A tryptophan sits at the end of a helix in our target, a DUF2247 family protein from Priestia. Together with a neighboring helix and nearby loops, it forms the site for a 94-residue minibinder.

Target sequence: MDLAENYINQSLRRLKQSNLSCDWKTMYVGYKLHIIKEAEVTQYAVEFLATHPKCENASIIELTWGDRDMDYERVLKDIVQELYGGEPIESSSVWEYEKRKWRFSILCDLDAEHKHSPQTLLHRIAEVYADFSYPEEMERFIYYMPPKENTELLDSEEENIVRLIRFFHQFLQKEQRDLDHI

Starting binder: SKQMRRRQNFFNILLQRLYEQVTEVMRGDPLYAEFEEKLQDLDDAIQAGDLDAARERLDELIDVLNRYVDRTGDEEFREMVENHDRLMTRFLNQ

Structure prediction before any mutation:
């Protein structure tokens, strides 16, 4: 084993770095949205058992095996059914809330990664906007959207970038207040 | 060997997690070098598929961590050590 590196749980790590609560519903939705992969689900199961060492849930234990032919979606569904009485249904309030948590974590990571390259940051934000099905609450800071106020038409390119980044940061501050944290 | 791959995968993840947690607390402590050695010894036994060696290396690793706990009285760290010991012992005995 290389003790220094080479396992990287990038999406799950980002979510935890945002201090957002993470449970089996979070993992199910993240997997279904293709934000996390099988290796990240297995890692979460191992970490779950490390903090719940008396857990004997067969589905959670099965996830720790990391079998390449395992139906991860079915096993995750079984877990959320066993623990919460049902999986989040697409477009339900629970589904949308868990989806927002993943979106927030991704956007926070982009903000940190591109803090010295605002134009690159805005392009990456627009990709997230598309990936999450064009959420209306993000429209204000999408670089290719027409300005909402006539006075914004007078901004130089640099002033426009600054304005969009300001709106983006305000959005992140609102999401930080609104989302469930640990 | 399906069981061997499952054990190796489990321990690859768990030992890396343990390494990170212990490093955060014990970096700079005289016991840290011994911890790193025993962690590597356990990993080597797991990769070799030698379960008897792995059980012995696990006991040695836990002993190092318990000596740190006994000296410092760090209860949160003690709980982490106990949880990992229980979990690793369980998966070696399966």
């Amino acid at each position: 084993m290389d003790l220094a590196e080479n396992y990287i749980n990038q999406s799950l790590r980002r979510l935890k770095q945002s201090n957002l609560s993470c449970d089996w519903k979070t993992m199910y939705v993240g997997y279904k949205l293709h934000i996390i992969k099988e290796a990240e689900v297995t890692q979460y199961a191992v970490e779950f058992l490390a903090t719940h060492p008396k857990c004997e849930n067969a589905s959670i234990i099965e996830l720790t095996w990391g079998d390449r032919d395992m139906d991860y979606e079915r096993v995750l569904k079984d877990i959320v059914q066993e623990l919460y009485g049902g999986e989040p249904i697409e477009s339900s309030s629970v589904w949308e809330y868990e989806k927002r948590k993943w979106r927030f974590s991704i956007l926070c990571d982009l903000d940190a990664e591109h803090k010295h390259s605002p134009q690159t940051l805005l392009h990456r934000i627009a990709e997230v906007y598309a990936d999450f099905s064009y959420p209306e609450e993000m429209e204000r800071f999408i670089y290719y959207m027409p300005p909402k106020e006539n006075t914004e038409l007078l901004d130089s390119e640099e002033e426009n970038i600054v304005r969009l980044i300001r709106f983006f940061h305000q959005f992140l501050q609102k999401e930080q207040r609104d989302l469930d944290h640990i | 060997s399906k069981q061997m791959r499952r054990r190796q995968n489990f321990f690859n993840i768990l030992l890396q997690r343990l390494y990170e947690q212990v490093t955060e607390v014990m970096r700079g402590d005289p016991l840290y070098a011994e911890f790193e050695e025993k962690l590597q010894d356990l990993d080597d036994a797991i990769q070799a598929g030698d379960l008897d060696a792995a059980r012995e290396r696990l006991d040695e690793l836990i002993d190092v961590l318990n000596r740190y706990v006994d000296r410092t009285g760090d209860e949160e760290f003690r709980e982490m050590v106990e949880n990992h010991d229980r979990l690793m012992t369980r998966f070696l005995n399966q």

That tryptophan is Trp65. The binder's first helix lies against it and the target's Val46, while its fourth helix meets the target's Leu49, Ala50 and Pro53. Every structure here, and every gain, loss or tie, is computed rather than measured. Each step mutates the best design so far, and its mutations carry forward only if the result ranks better.

## Step 1: R6K and L87V

Binder Arg6, on helix 1, rests on the target's Trp65 and forms a salt bridge with Asp67. Leu87, on helix 4, touches target Leu49 and Ala50. With lysine and valine in their places, the design ranks worse. Neither new side chain can be placed reliably, so the contacts offer no explanation.

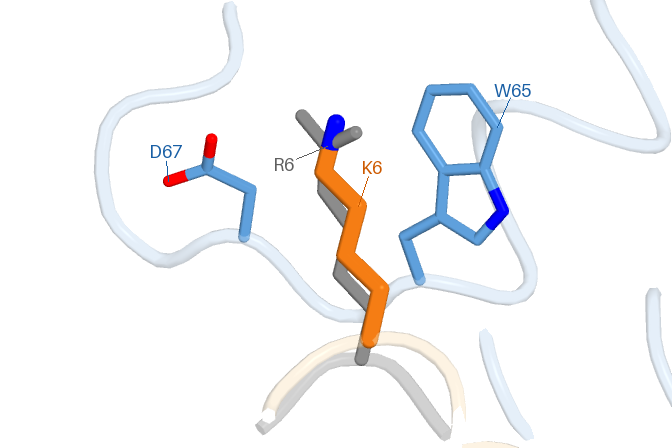
R6K near target Trp65 and Asp67, with the old side chain in gray, the new one in orange and target residues in blue. Here and below, any dashes link polar atoms that lie close in one sampled model; the text counts only contacts that most of the models share.

## Step 2: Q16S and R86E

Q16S shortens a helix 1 glutamine lying against target Leu3 and Tyr7, while R86E reverses the charge of a helix 4 arginine on target Pro53. Predicted affinity rises sharply, and both mutations carry forward.

Ser16 makes no lasting contact. Glu86 stays on Pro53 and pairs with target Lys54, and binder Phe10 gains contact with target Thr64. Removing a positive charge beside Lys54 may relieve repulsion, though the two mutations' effects can't be separated.

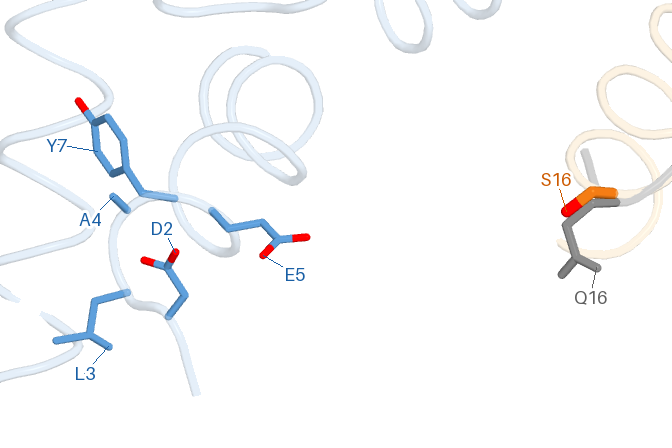
Q16S beside target Leu3, Tyr7 and their neighbors.

## Step 3: R17S and F91D

Serine replaces helix 1's Arg17, which forms a salt bridge with target Glu47. Aspartate replaces helix 4's Phe91, which sits against target Leu49 and Trp65. The design ranks far worse.

Neither newcomer holds a contact. Binder Arg5 and Arg6 also lose their salt bridges to target Asp67, although Lys2 gains one. Trading an aromatic ring for a charge beside hydrophobic residues is a plausible cause, but F91D isn't tested alone.

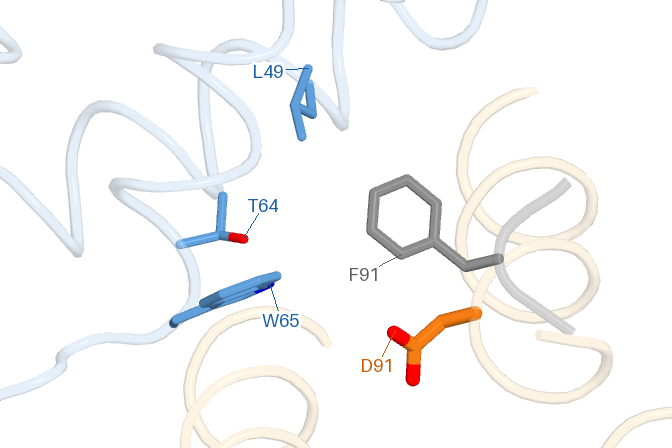
F91D with target Leu49, Thr64 and Trp65.

## Step 4: I13V and R17V

Two helix 1 residues become valine: Ile13, which touches target Gln43 and Val46, and Arg17, the partner of target Glu47. Predicted affinity hardly moves. Val13 keeps the same neighbors, and Val17 still touches Glu47 without the salt bridge, suggesting that this charge pair is dispensable.

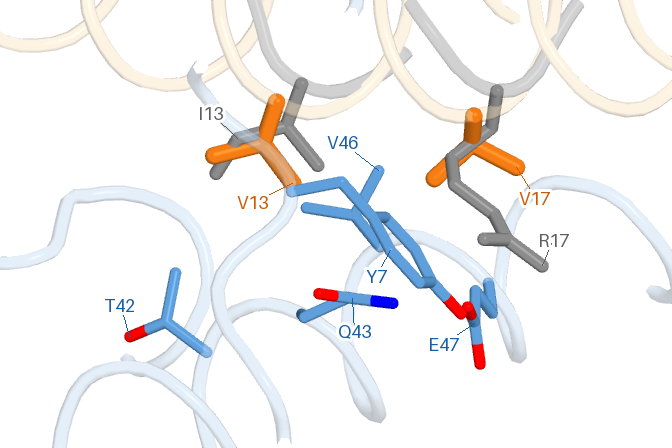
I13V and R17V facing target Gln43, Val46 and Glu47.

## Step 5: R90Q

Arg90, on helix 4, hydrogen-bonds to the target's backbone at Pro53 and Cys55. With glutamine there, predicted affinity falls steeply.

Gln90 only grazes target Pro53 and Ile61, and binder Phe10 loses contact with target Thr64. Loops often leave backbone carbonyls exposed, and arginine's long side chain, tipped with hydrogen-bond donors, probably reaches them where glutamine cannot.

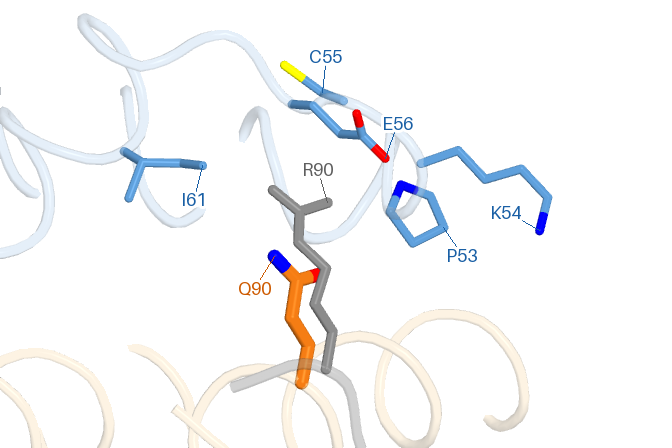
R90Q beside the target's Pro53 to Glu56 loop and Ile61.

## Step 6: R17F

Binder Arg17, still paired with target Glu47, now becomes phenylalanine. The variant ranks better and becomes the best design so far.

The ring lies against Glu47 and also reaches target Ala50. Covering alanine's methyl group and the carbon stem of glutamate likely pays more than a surface salt bridge, which must compete with water.

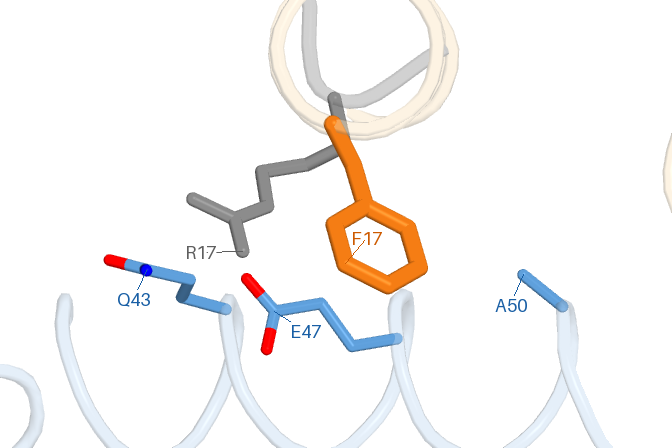
R17F with target Gln43, Glu47 and Ala50.

## Step 7: Y19I

Tyr19, on helix 1, touches the target's first residue, Met1. Swapping it for isoleucine leaves the ranking about the same. Ile19 has no stable partner on the target, so the contact with the chain's end, often a mobile region, seems to be worth little.

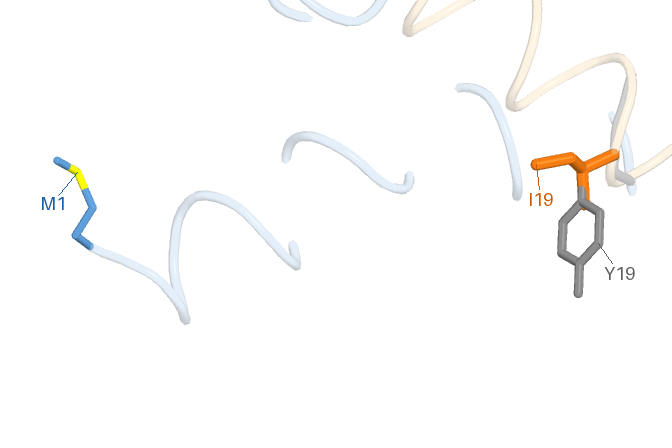
Y19I near target Met1.

## Step 8: E86Q

Binder Glu86 rests on target Pro53 and Lys54 and forms a salt bridge with the lysine. Glutamine offers a similar shape without the charge, and predicted affinity holds steady.

Gln86 touches both residues but loses the bridge. The gain in step 2 may therefore owe more to removing Arg86, or to Q16S, than to adding a negative charge.

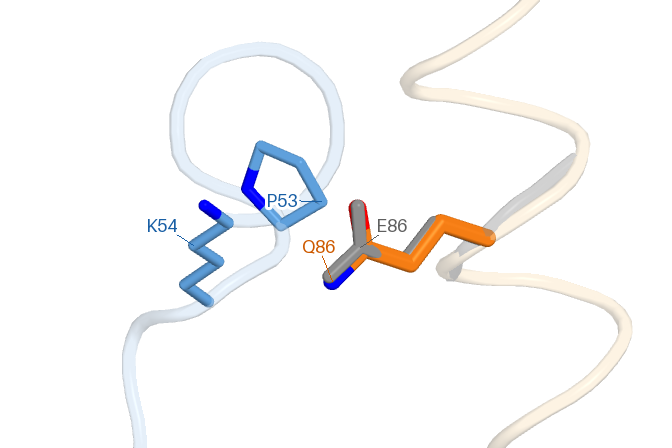
E86Q beside target Pro53 and Lys54.

## Step 9: I13R and N83V

Arginine replaces binder Ile13, over target Gln43 and Val46, and valine replaces helix 4's Asn83, on target Pro53. The pair ranks worse.

Arg13 adds hydrogen bonds to target Gln43 and the Ala39 backbone, and Val83 touches both Ala50 and Pro53. Binder Glu86, however, loses its hold on Pro53 and Lys54. That shift, or the cost of partly burying arginine, may outweigh the added contacts.

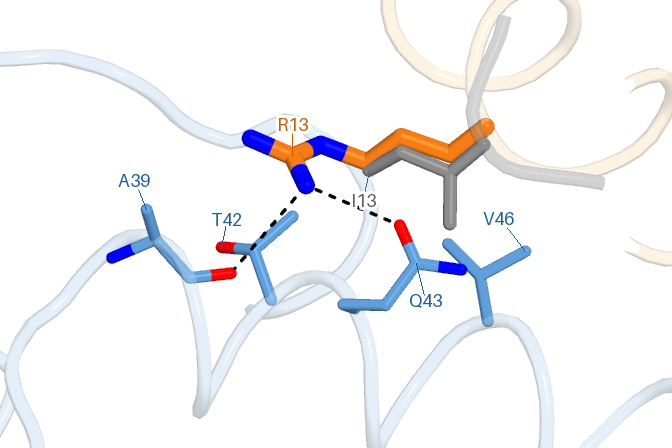
I13R among target Ala39, Thr42, Gln43 and Val46.

## Step 10: E20D

Glu20, on helix 1, has no persistent contact with the target. Shortening it to aspartate makes no real difference to predicted affinity. Asp20 finds no partner either, which fits a position outside the working interface.

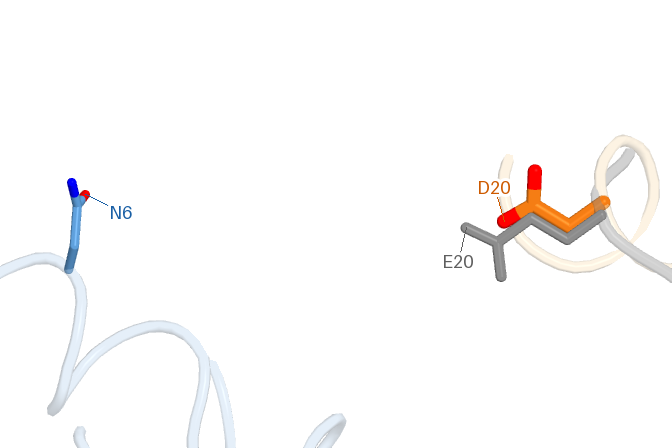
E20D with target Asn6.

## Step 11: N9L

Helix 1's Asn9 hydrogen-bonds to the target's backbone at Thr64 and Trp65. With leucine in its place, the design ranks about the same.

Leu9 cannot make those bonds and merely brushes target Thr42, Thr64, Trp65 and Gly66. Perhaps asparagine's bonds only just repay the cost of pulling polar groups out of water.

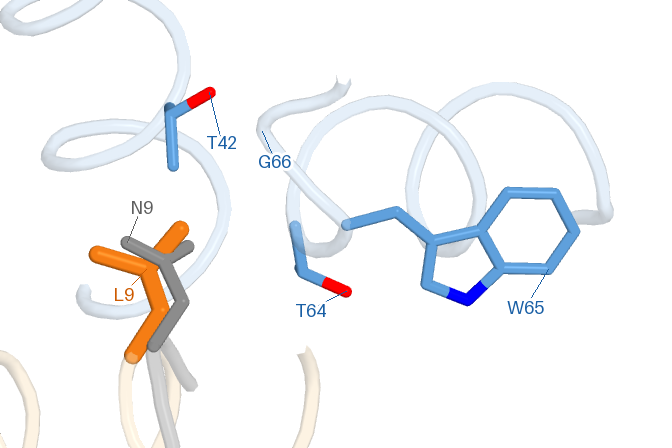
N9L near target Thr42, Thr64, Trp65 and Gly66.

## Step 12: N9S

The same asparagine, bonded to the target's backbone, next becomes serine. Predicted affinity is essentially unchanged. Ser9 makes only glancing contact with target Thr64 and Trp65. With both a hydrophobic and a small polar replacement tolerated, position 9 looks permissive.

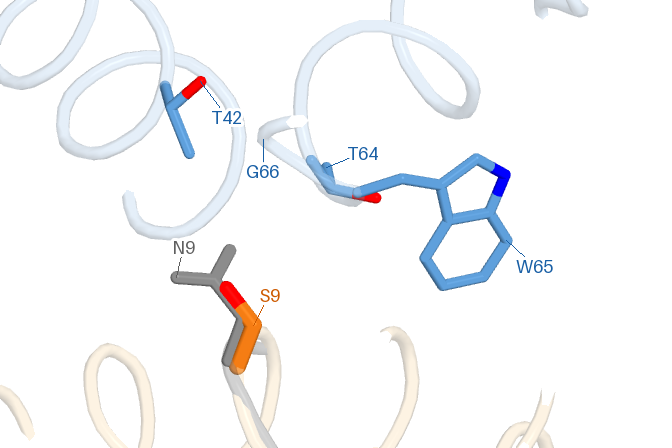
N9S near target Thr42, Thr64, Trp65 and Gly66.

## Step 13: L87Y

Binder Leu87, nestled against target Leu49 and Ala50, grows into tyrosine. This design ranks far worse.

Tyr87 keeps Leu49 but loses Ala50, and binder Phe91 comes off Leu49. Binder Asn9 and Glu86 shed contacts too. The ring is probably too bulky for this spot and disturbs the packing around it.

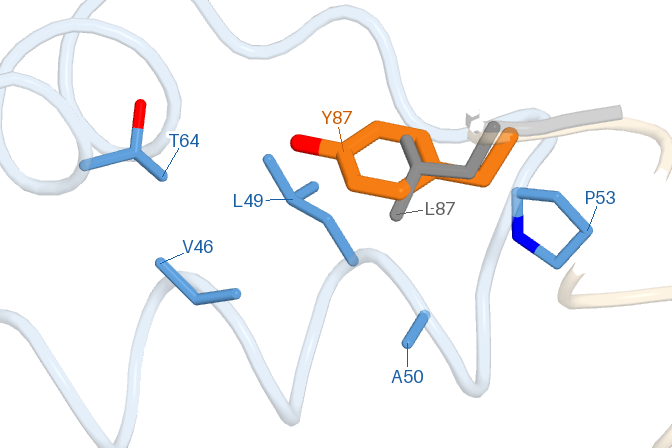
L87Y with target Val46, Leu49, Ala50, Pro53 and Thr64.

## Step 14: F10S and L14F

On helix 1, Phe10 touches target Val46 and Thr64, and Leu14 also meets Val46. These mutations in effect move the aromatic ring one turn along the helix. The result is a large fall in predicted affinity.

Ser10 hydrogen-bonds to target Thr64 and the Trp65 backbone, while Phe14 stays on Val46. The new bonds likely cannot replace Phe10's buried surface, though L14F may share the blame.

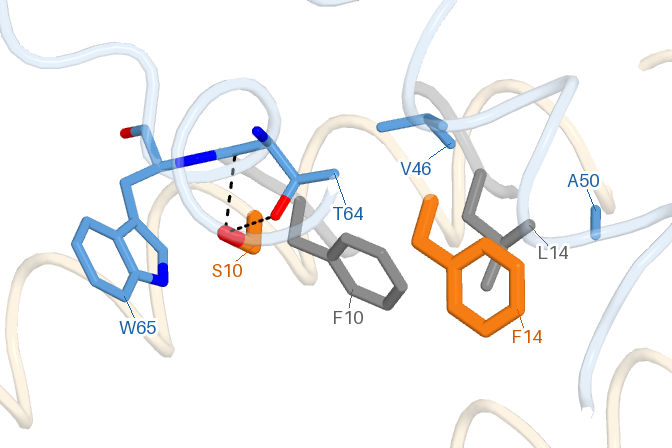
F10S and L14F facing target Val46, Ala50, Thr64 and Trp65.

## Step 15: F10W

This time binder Phe10 changes alone, with tryptophan taking its place between target Val46 and Thr64. Predicted affinity falls.

Trp10 touches target Thr64 and Trp65 but no longer Val46, and binder Asn9 loses its bonds to the target's backbone. Since those bonds seemed expendable earlier, the larger ring's poorer fit against Val46 is the likelier cause.

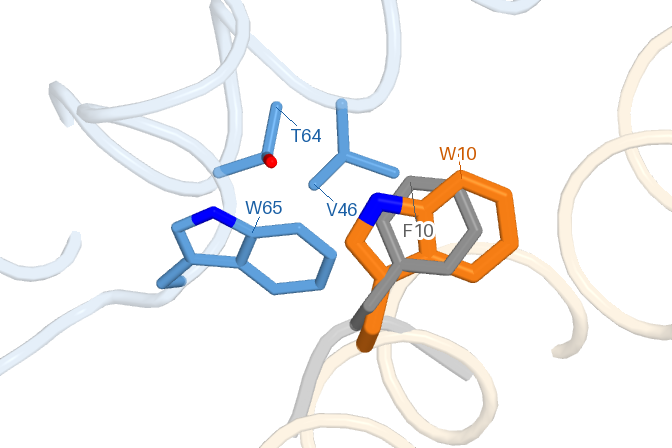
F10W with target Val46, Thr64 and Trp65.

## Step 16: I13L and L87V

Binder Ile13, on target Gln43 and Val46, becomes leucine, and Leu87, on target Leu49 and Ala50, becomes valine. The variant roughly ties with the best design so far.

Leu13 meets target Thr42 and Val46, Val87 meets Leu49 and Pro53, and binder Leu14 picks up Ala50. The interface seems to absorb these modest hydrophobic swaps. That casts suspicion on R6K in step 1, although the surrounding sequence differs.

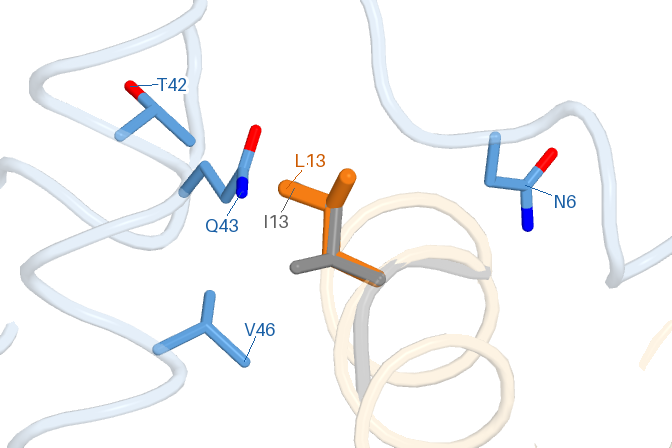
I13L with target Asn6, Thr42, Gln43 and Val46.

## What this target wants

The best design overall comes from step 6. It carries Q16S, R17F and R86E, ranks far better than the start, and has a confidently predicted interface.

Final binder: SKQMRRRQNFFNILLSFLYEQVTEVMRGDPLYAEFEEKLQDLDDAIQAGDLDAARERLDELIDVLNRYVDRTGDEEFREMVENHDELMTRFLNQ

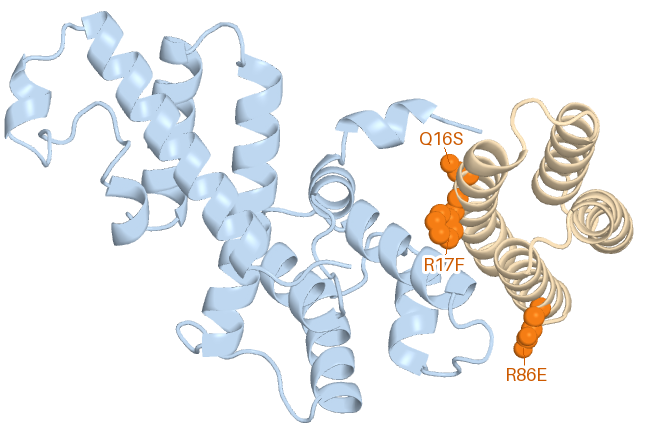
The final complex, with the target in pale blue, the binder in pale orange and the side chains that differ from the start as orange spheres.

The predictions favor a well-fitted hydrophobic center built from binder helices 1 and 4. On helix 1, that means phenylalanine at 10 and aliphatic side chains at 13 and 14 around target Val46, plus phenylalanine at 17 over Glu47 and Ala50. On helix 4, it means a modest aliphatic residue at 87 and probably phenylalanine at 91, both against target Leu49.

Around that center, they strongly favor arginine at 90 to bond with the target's loop backbone. Glutamate or glutamine serves at 86, beside target Lys54, and Arg6 is probably worth keeping by target Trp65 and Asp67. Binder positions 9, 19 and 20 tolerate the changes tried.

The predictions argue against oversized rings at 10 and 87 and against glutamine at 90. On the less certain evidence of paired mutations, they also discourage positive charge at 13 or 86 and small polar or charged replacements for Phe10 and Phe91, even where new hydrogen bonds appear.